The surface we are looking at is almost entirely helical. One stretch offers a run of nonpolar and aromatic side chains with charged residues alongside, and another places aliphatic side chains next to a cluster of aspartates. It belongs to a putative chorismate mutase from Alloscardovia, possibly a single domain of that protein, and a minibinder of 70 residues covers it. Every structure and binding effect here comes from computation, and none is an experimental result.

Here is the target: MNAENSADNTEISSASLGADAPDTVIEATREIEHLRENIDEIDDEIVRLLARRFRITEKVGQLKAAAGFAALDAAREERQLTRMSGLAVDCGLSPTIAHAYRDFVVTASKKRHEDIAAGR

And here is the starting binder: SEQLPFDFDRLKDLPPDDRETLEDYYDPLVRRVENEGLSDKEIAELKDFFELLANLFIRANERAQRKKKQ

The two are predicted to dock like this:
């Protein structure tokens, strides 16, 4: 059972245009396709930055385990969240989304730190 | 969750670690929606953010699969 109760499958694409489409529709369609290409490039860079971030947090976890440090990062975590919230406001990003991103990366790092501590 | 619907079949071709990362994050999101009295707008933003994350992982996997194709 699909969760989308209606067939809203209209694709914005040059290939979907009829031969008689108005010039304004043709130009809008091409611009949307161009903007989507730019979005894809941005998403690719986000993935690369996330991968780099995870490699760095993995190294931090390994150093903490080797040094016997507890996973006590509350003060640093609070400072980072405050900094991120301020940046989100400056950039026009919703604070809800900024907090969700922070929770995501913390959840992933915690799981990896637990695996490192268990020798996995 | 009915408030944060997501079709997990979309993740079936992801590497297991990536799929597990997304699944492990989804559970706390559902708990926030159920327990924190979020507005409809906040819930929609969380849904949109999870969709963004899922799409990033799916696209990265598709790109990696195309690179392996001759």
């Amino acid at each position: 059972m699909n969760a989308e109760n209606s067939a809203d499958n209209t694709e914005i694409s040059s290939a979907s245009l009829g031969a008689d489409a108005p010039d304004t529709v043709i130009e809008a369609t091409r611009e949307i396709e161009h903007l989507r290409e730019n979005i894809d490039e941005i998403d690719d860079e986000i993935v690369r930055l996330l991968a780099r971030r995870f490699r760095i947090t993995e190294k931090v976890g390994q150093l903490k385990a080797a040094a016997g440090f507890a996973a006590l990062d509350a003060a640093r975590e609070e400072r980072q969240l405050t900094r991120m919230s301020g940046l989100a406001v400056d950039c026009g990003l919703s604070p809800t989304i900024a907090h969700a991103y922070r929770d995501f990366v913390v959840t992933a790092s915690k799981k990896r730190h637990e695996d490192i501590a268990a020798g996995r | 969750s009915e408030q944060l619907p997501f079709d997990f079949d979309r993740l079936k071709d992801l590497p297991p670690d990536d799929r597990e990362t997304l699944e492990d994050y989804y559970d706390p999101l559902v708990r926030r929606v159920e327990n924190e009295g979020l507005s409809d707008k906040e819930i929609a933003e969380l849904k949109d953010f999870f969709e963004l994350l899922a799409n990033l992982f799916i696209r990265a996997n598709e790109r990696a699969q195309r690179k392996k194709k001759q």

The binder presents two helices. The first lies against the target from A100 to K111. The second begins near the target's S94 and T96, passes F104, and reaches across to the patch around D44. Each trial makes one change to the template, meaning the best design so far. The changed residue is always the binder's.

The first trial is F49V, and it brings a large predicted loss. In the second helix, F49 rests against the target's I97, A100 and Y101. With valine there, the binder has no reliably modelled position on the target. Valine is still hydrophobic, but it is probably too short to span those three residues.

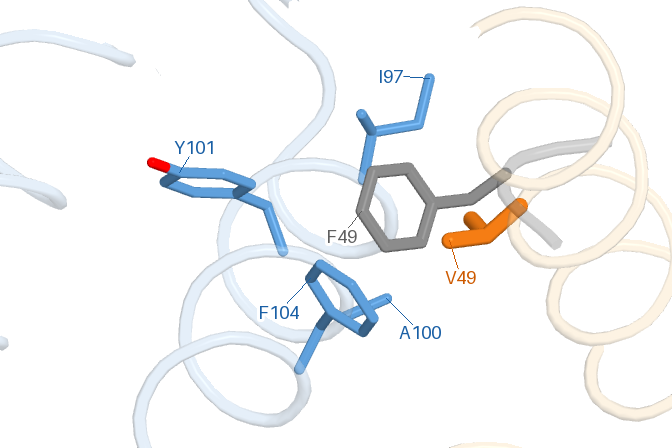
F49V beside target residues I97, A100, Y101 and F104, with the old side chain in gray, the new one in orange and the target's residues in blue. The close-ups each come from a single predicted structure, whose polar contacts are dashed; only those that persist from model to model count as bonds in the text.

Next comes F49I, which also scores far below the template. Isoleucine has one more carbon than valine, yet the placement of the binder is again uncertain. The patch around the target's I97 and Y101 seems to call for the reach and flat face of a ring.

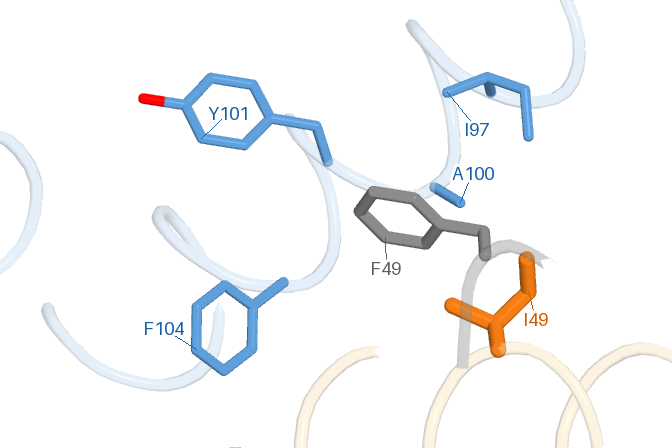
F49I, shown with target residues I97, A100, Y101 and F104.

Over in the first helix, Y25F is predicted to improve binding. Tyrosine lies against the target's D103 and F104 and makes a hydrogen bond to the backbone of A100. Phenylalanine gives up that bond, keeps both other contacts and packs against A100 itself. Burying a hydroxyl means stripping water from it, and this hydrogen bond may not repay the cost. F25 joins the template.

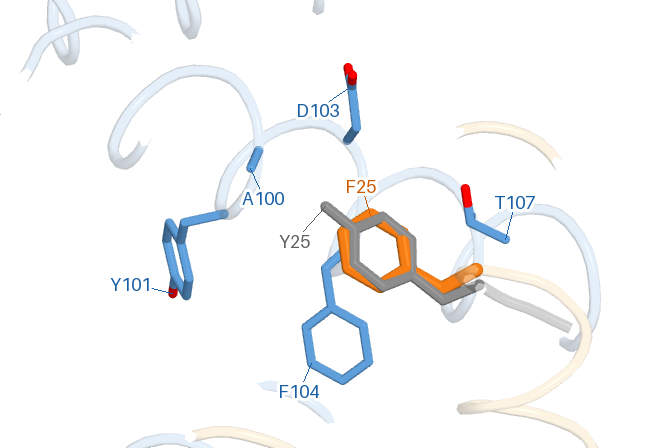
Y25F among target residues A100, Y101, D103, F104 and T107.

With E20L, predicted affinity is about the same. Glutamate lies along the target's K111 and forms a salt bridge with it, whereas leucine only grazes it. Elsewhere, the binder's E45 gains a hydrogen bond to the target's T96, and the binder's R59 loses its packing against D40 and its salt bridge to D44. These shifts may offset each other. The template keeps E20.

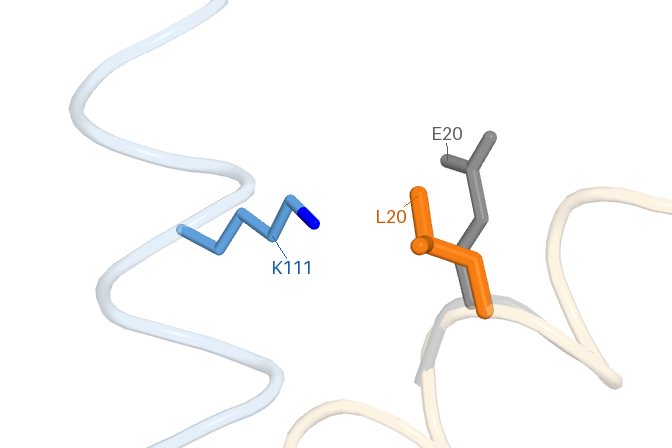
E20L next to the target's K111.

The change E42P gives a predicted loss. Early in the second helix, glutamate leans on the target's T96, and proline hardly reaches it. The reduced contact could be the cause, as could proline's constraint on the backbone. E42 stays.

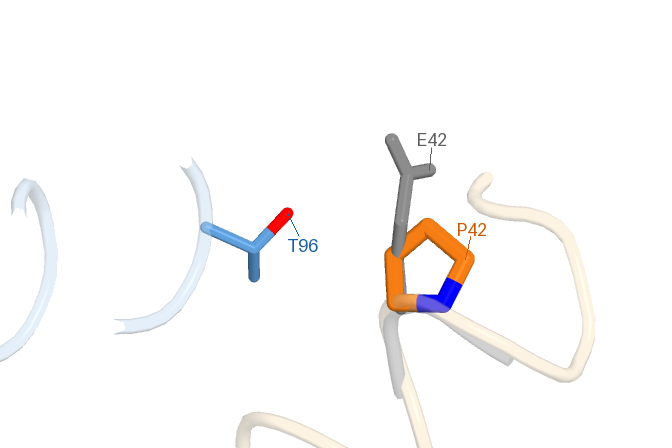
E42P next to the target's T96.

One turn along, L46I scores far below the template. Leucine also touches the target's T96, and its isomer leaves us without a dependable model of the complex. The two are the same size, so shape is the likely issue: isoleucine branches right beside the backbone, which alters its packing and suits a helix less well.

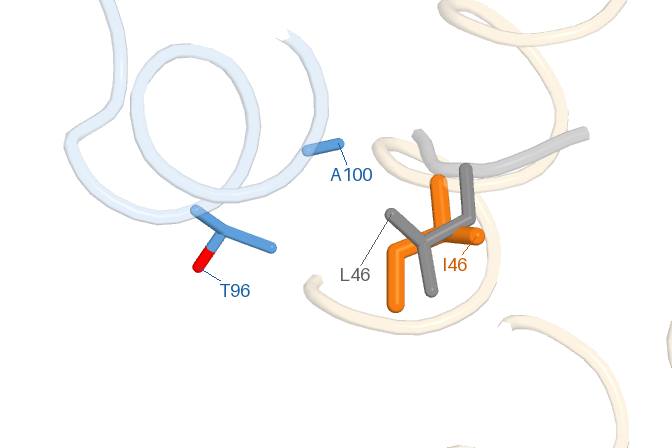
L46I with target residues T96 and A100.

Now take F25H, for which predicted affinity is much lower. Phenylalanine sits against the target's A100, D103 and F104, while the histidine variant cannot be placed with confidence. Histidine keeps a ring, but a smaller and more polar one. Together with the tyrosine comparison, this suggests that polar atoms are unwelcome here.

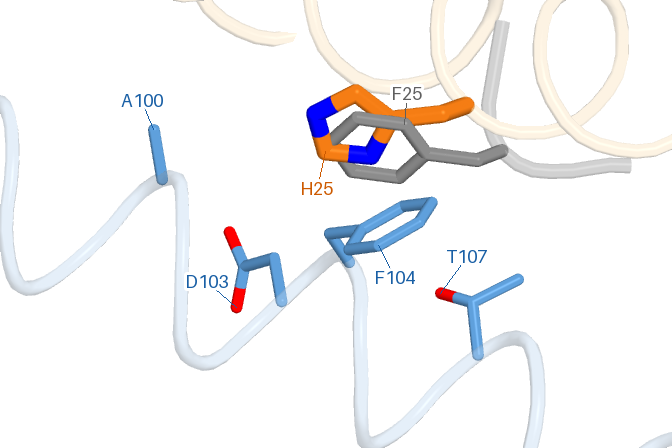
F25H with target residues A100, D103, F104 and T107.

F49V comes up again, now on the template carrying F25, and the predicted loss is again large. Without the ring that meets the target's I97, A100 and Y101, no clear binding arrangement emerges. Phenylalanine at 25 evidently does not make up for it.

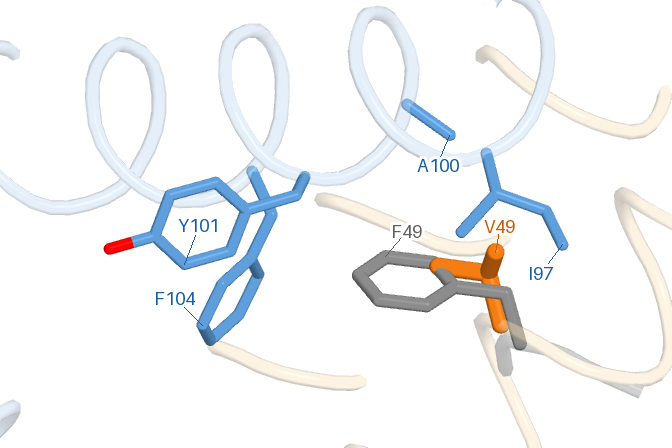
F49V in view of target residues I97, A100, Y101 and F104.

In the first helix, L22F brings a predicted gain. Leucine only brushes the target's F104, but phenylalanine packs against it. The longer aromatic side chain probably closes a gap around a target ring already contacted by the binder's T21, F25, L53 and F57. The template now carries both F22 and F25.

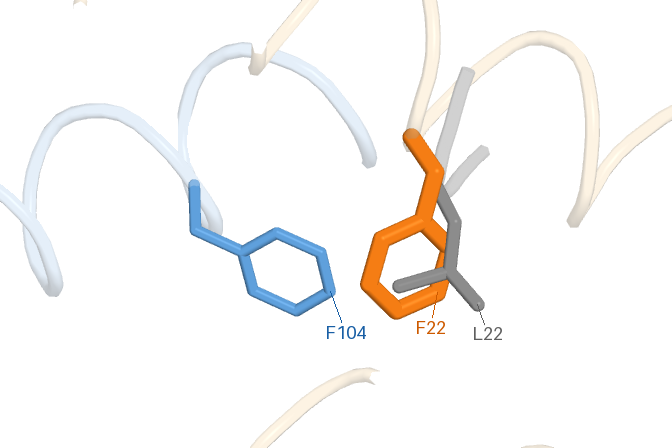
L22F beside the target's F104.

Then we have F25L, which is predicted to impair binding severely. The ring lying against the target's A100, D103 and F104 gives way to a branched aliphatic group, and the binder's position becomes uncertain. Being nonpolar is apparently not enough. Phenylalanine and tyrosine both fare much better here, which points to the value of a broad, six-membered ring.

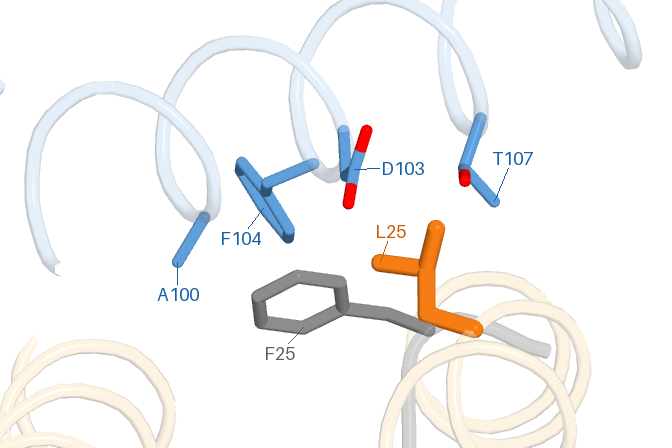
F25L, laid onto the template's pose, with target residues A100, D103, F104 and T107.

L46I is tried on this newer template, and once more it scores far lower. This time the complex can be inspected, and isoleucine touches the target's T96 just as leucine does. The contacts therefore do not explain the loss, although branching near the backbone remains a possible reason. L46 stays.

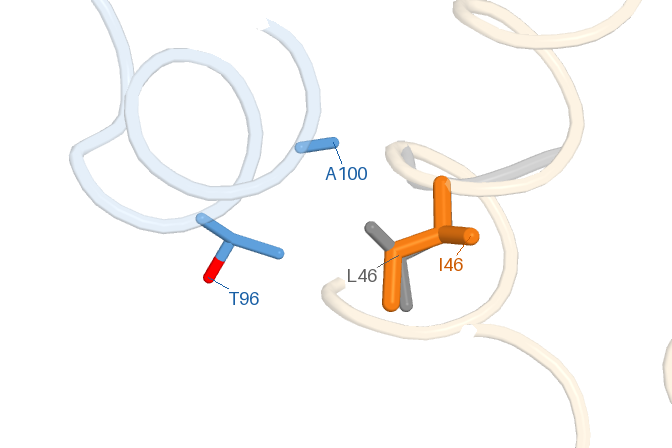
L46I alongside target residues T96 and A100.

The next change, T21F, produces a large predicted loss. Threonine in the first helix fits against the target's F104 and A108, and with phenylalanine no trustworthy complex is modelled. A small residue facing an alanine often means that two helices approach closely, so there may be no room for a rigid ring.

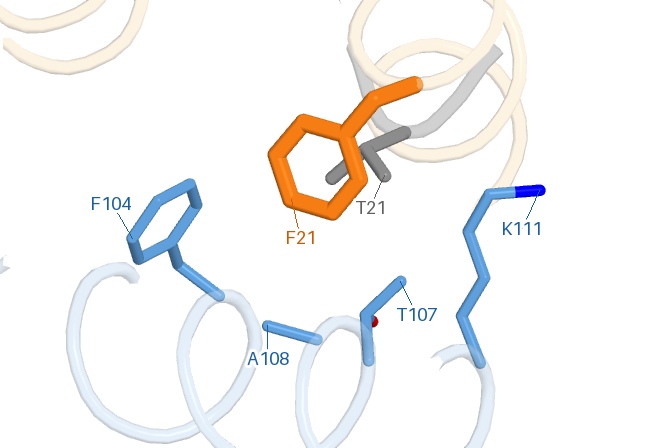
T21F with target residues F104, T107, A108 and K111.

With R32K, predicted affinity is lower. Arginine, late in the first helix, rests against the target's H99, while lysine makes no lasting contact with the target. Both are positively charged, so the difference probably lies in arginine's greater length and its flat guanidinium group, which can lie against a histidine ring. The template keeps R32.

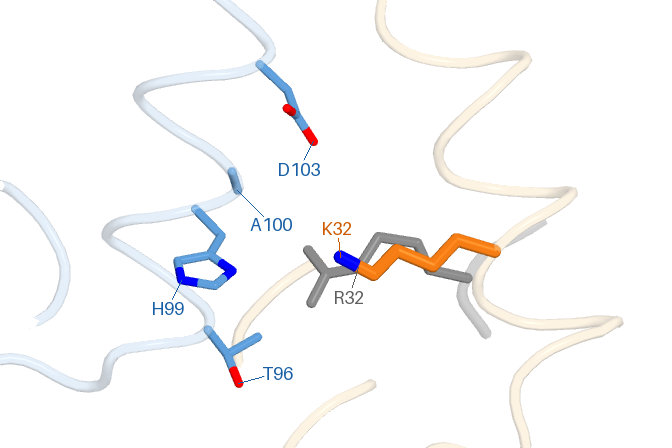
R32K with target residues T96, H99, A100 and D103.

Back at position 21, T21Q scores far below the template. Threonine's contacts with the target's F104 and A108 give way to a complex too uncertain to interpret. Glutamine is flexible, so bulk alone is a less convincing explanation here. It may instead push a polar amide into a largely nonpolar spot with no hydrogen bonding partner.

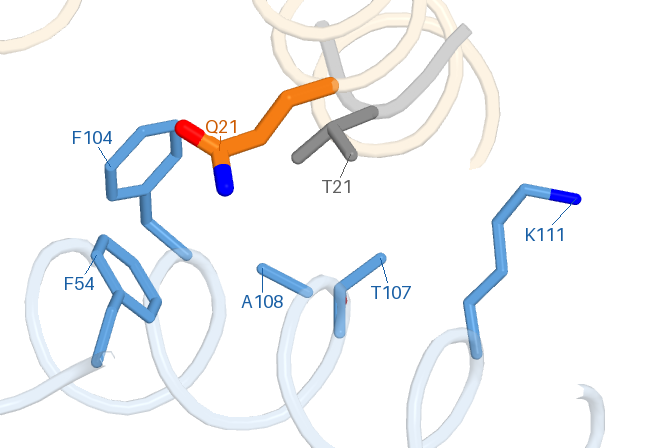
T21Q among target residues F54, F104, T107, A108 and K111.

In the second helix, L53K is predicted to impair binding greatly. Leucine is part of the group enclosing the target's F104, and the lysine variant finds no convincing position. The likely cost is burying a charge within that hydrophobic cluster.

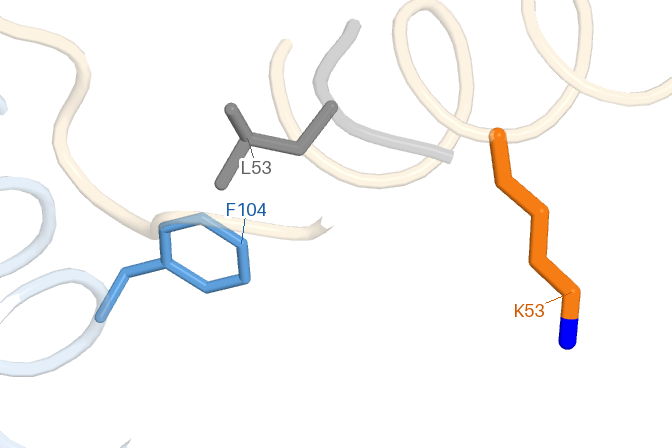
L53K, laid onto the template's pose, beside the target's F104.

For P28V, predicted affinity is higher. Proline, within the first helix, has no consistent contact with the target, whereas valine packs against D103. One turn away, the binder's R32 also gains a hydrogen bond to the target's H99 and a salt bridge to D103. Replacing proline restores a backbone hydrogen bond donor, which may let the helix settle and position R32 better, though we cannot separate that from valine's own contact. V28 joins F22 and F25 in the template.

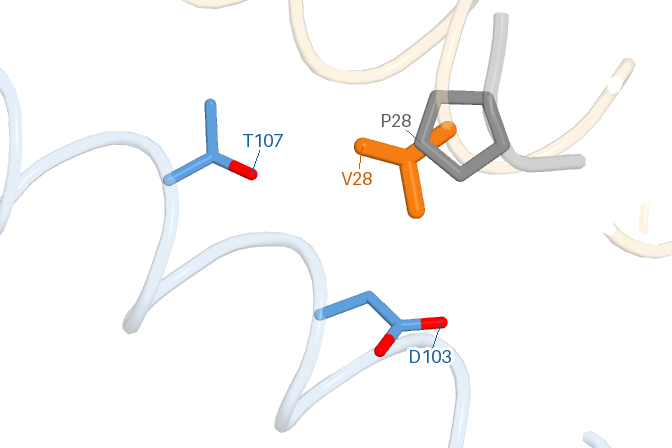
P28V with target residues D103 and T107.

T21L scores about level with that template. Leucine keeps threonine's contacts with the target's F104 and A108 and adds one with T107, to no clear advantage. So this position can take a larger residue, seemingly provided it is nonpolar, unlike glutamine, and more adaptable in shape than phenylalanine. T21 stays.

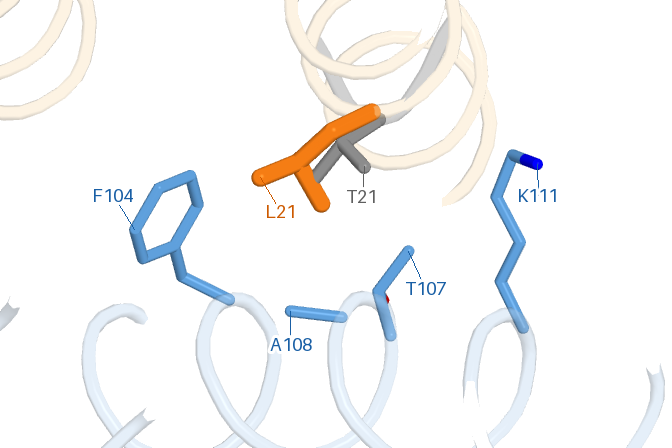
T21L with target residues F104, T107, A108 and K111.

R63Q leaves predicted binding essentially unchanged. Toward the end of the second helix, arginine forms a salt bridge with the target's D44, and glutamine holds no regular contact. An ion pair at the edge of an interface competes with water, which may be why this one counts for little. The template keeps R63.

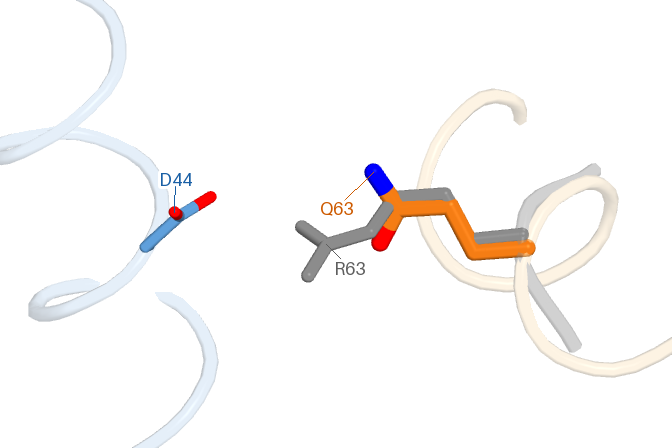
R63Q next to the target's D44.

That leaves the best design overall, which carries L22F, Y25F and P28V. It scores far above the start in predicted binding, and its interface is modelled with confidence.

Here is its sequence: SEQLPFDFDRLKDLPPDDRETFEDFYDVLVRRVENEGLSDKEIAELKDFFELLANLFIRANERAQRKKKQ

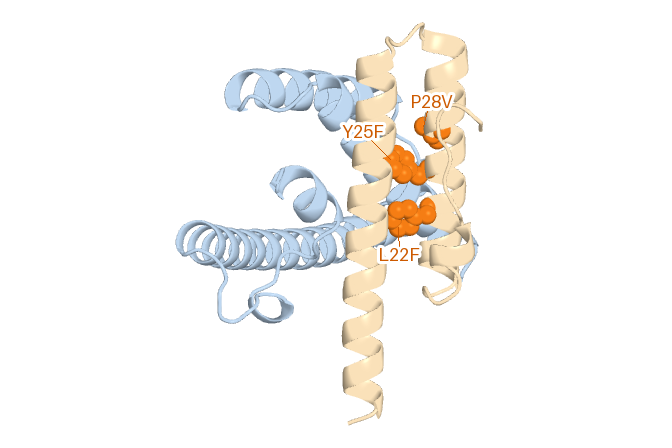
The whole final complex, with the target in pale blue, the binder in pale orange and the side chains that differ from the start as orange spheres.

So what does this target want from a binder? The predictions favor a nonpolar enclosure for the target's F104, with phenylalanine at binder positions 22 and 25 and leucine at 53. The binder's F57 contacts the same ring, though it is never varied. They also favor phenylalanine at 49, against the target's I97, A100 and Y101, and leucine at 46 and glutamate at 42, against T96. Binder position 21 takes threonine or leucine, while valine at 28 and arginine at 32 together engage the target's D103 and H99. The salt bridges from binder positions 20 and 63 can each be given up at little predicted cost.

The things to avoid, on these predictions, are valine or isoleucine at 49, isoleucine at 46, histidine or leucine at 25, a bulky ring or an amide at 21, lysine at 32 or 53, and proline at 28 or 42. At the centre of this surface, the modelled preference is for hydrophobic side chains of a particular shape, and even an isomer can be a poor substitute.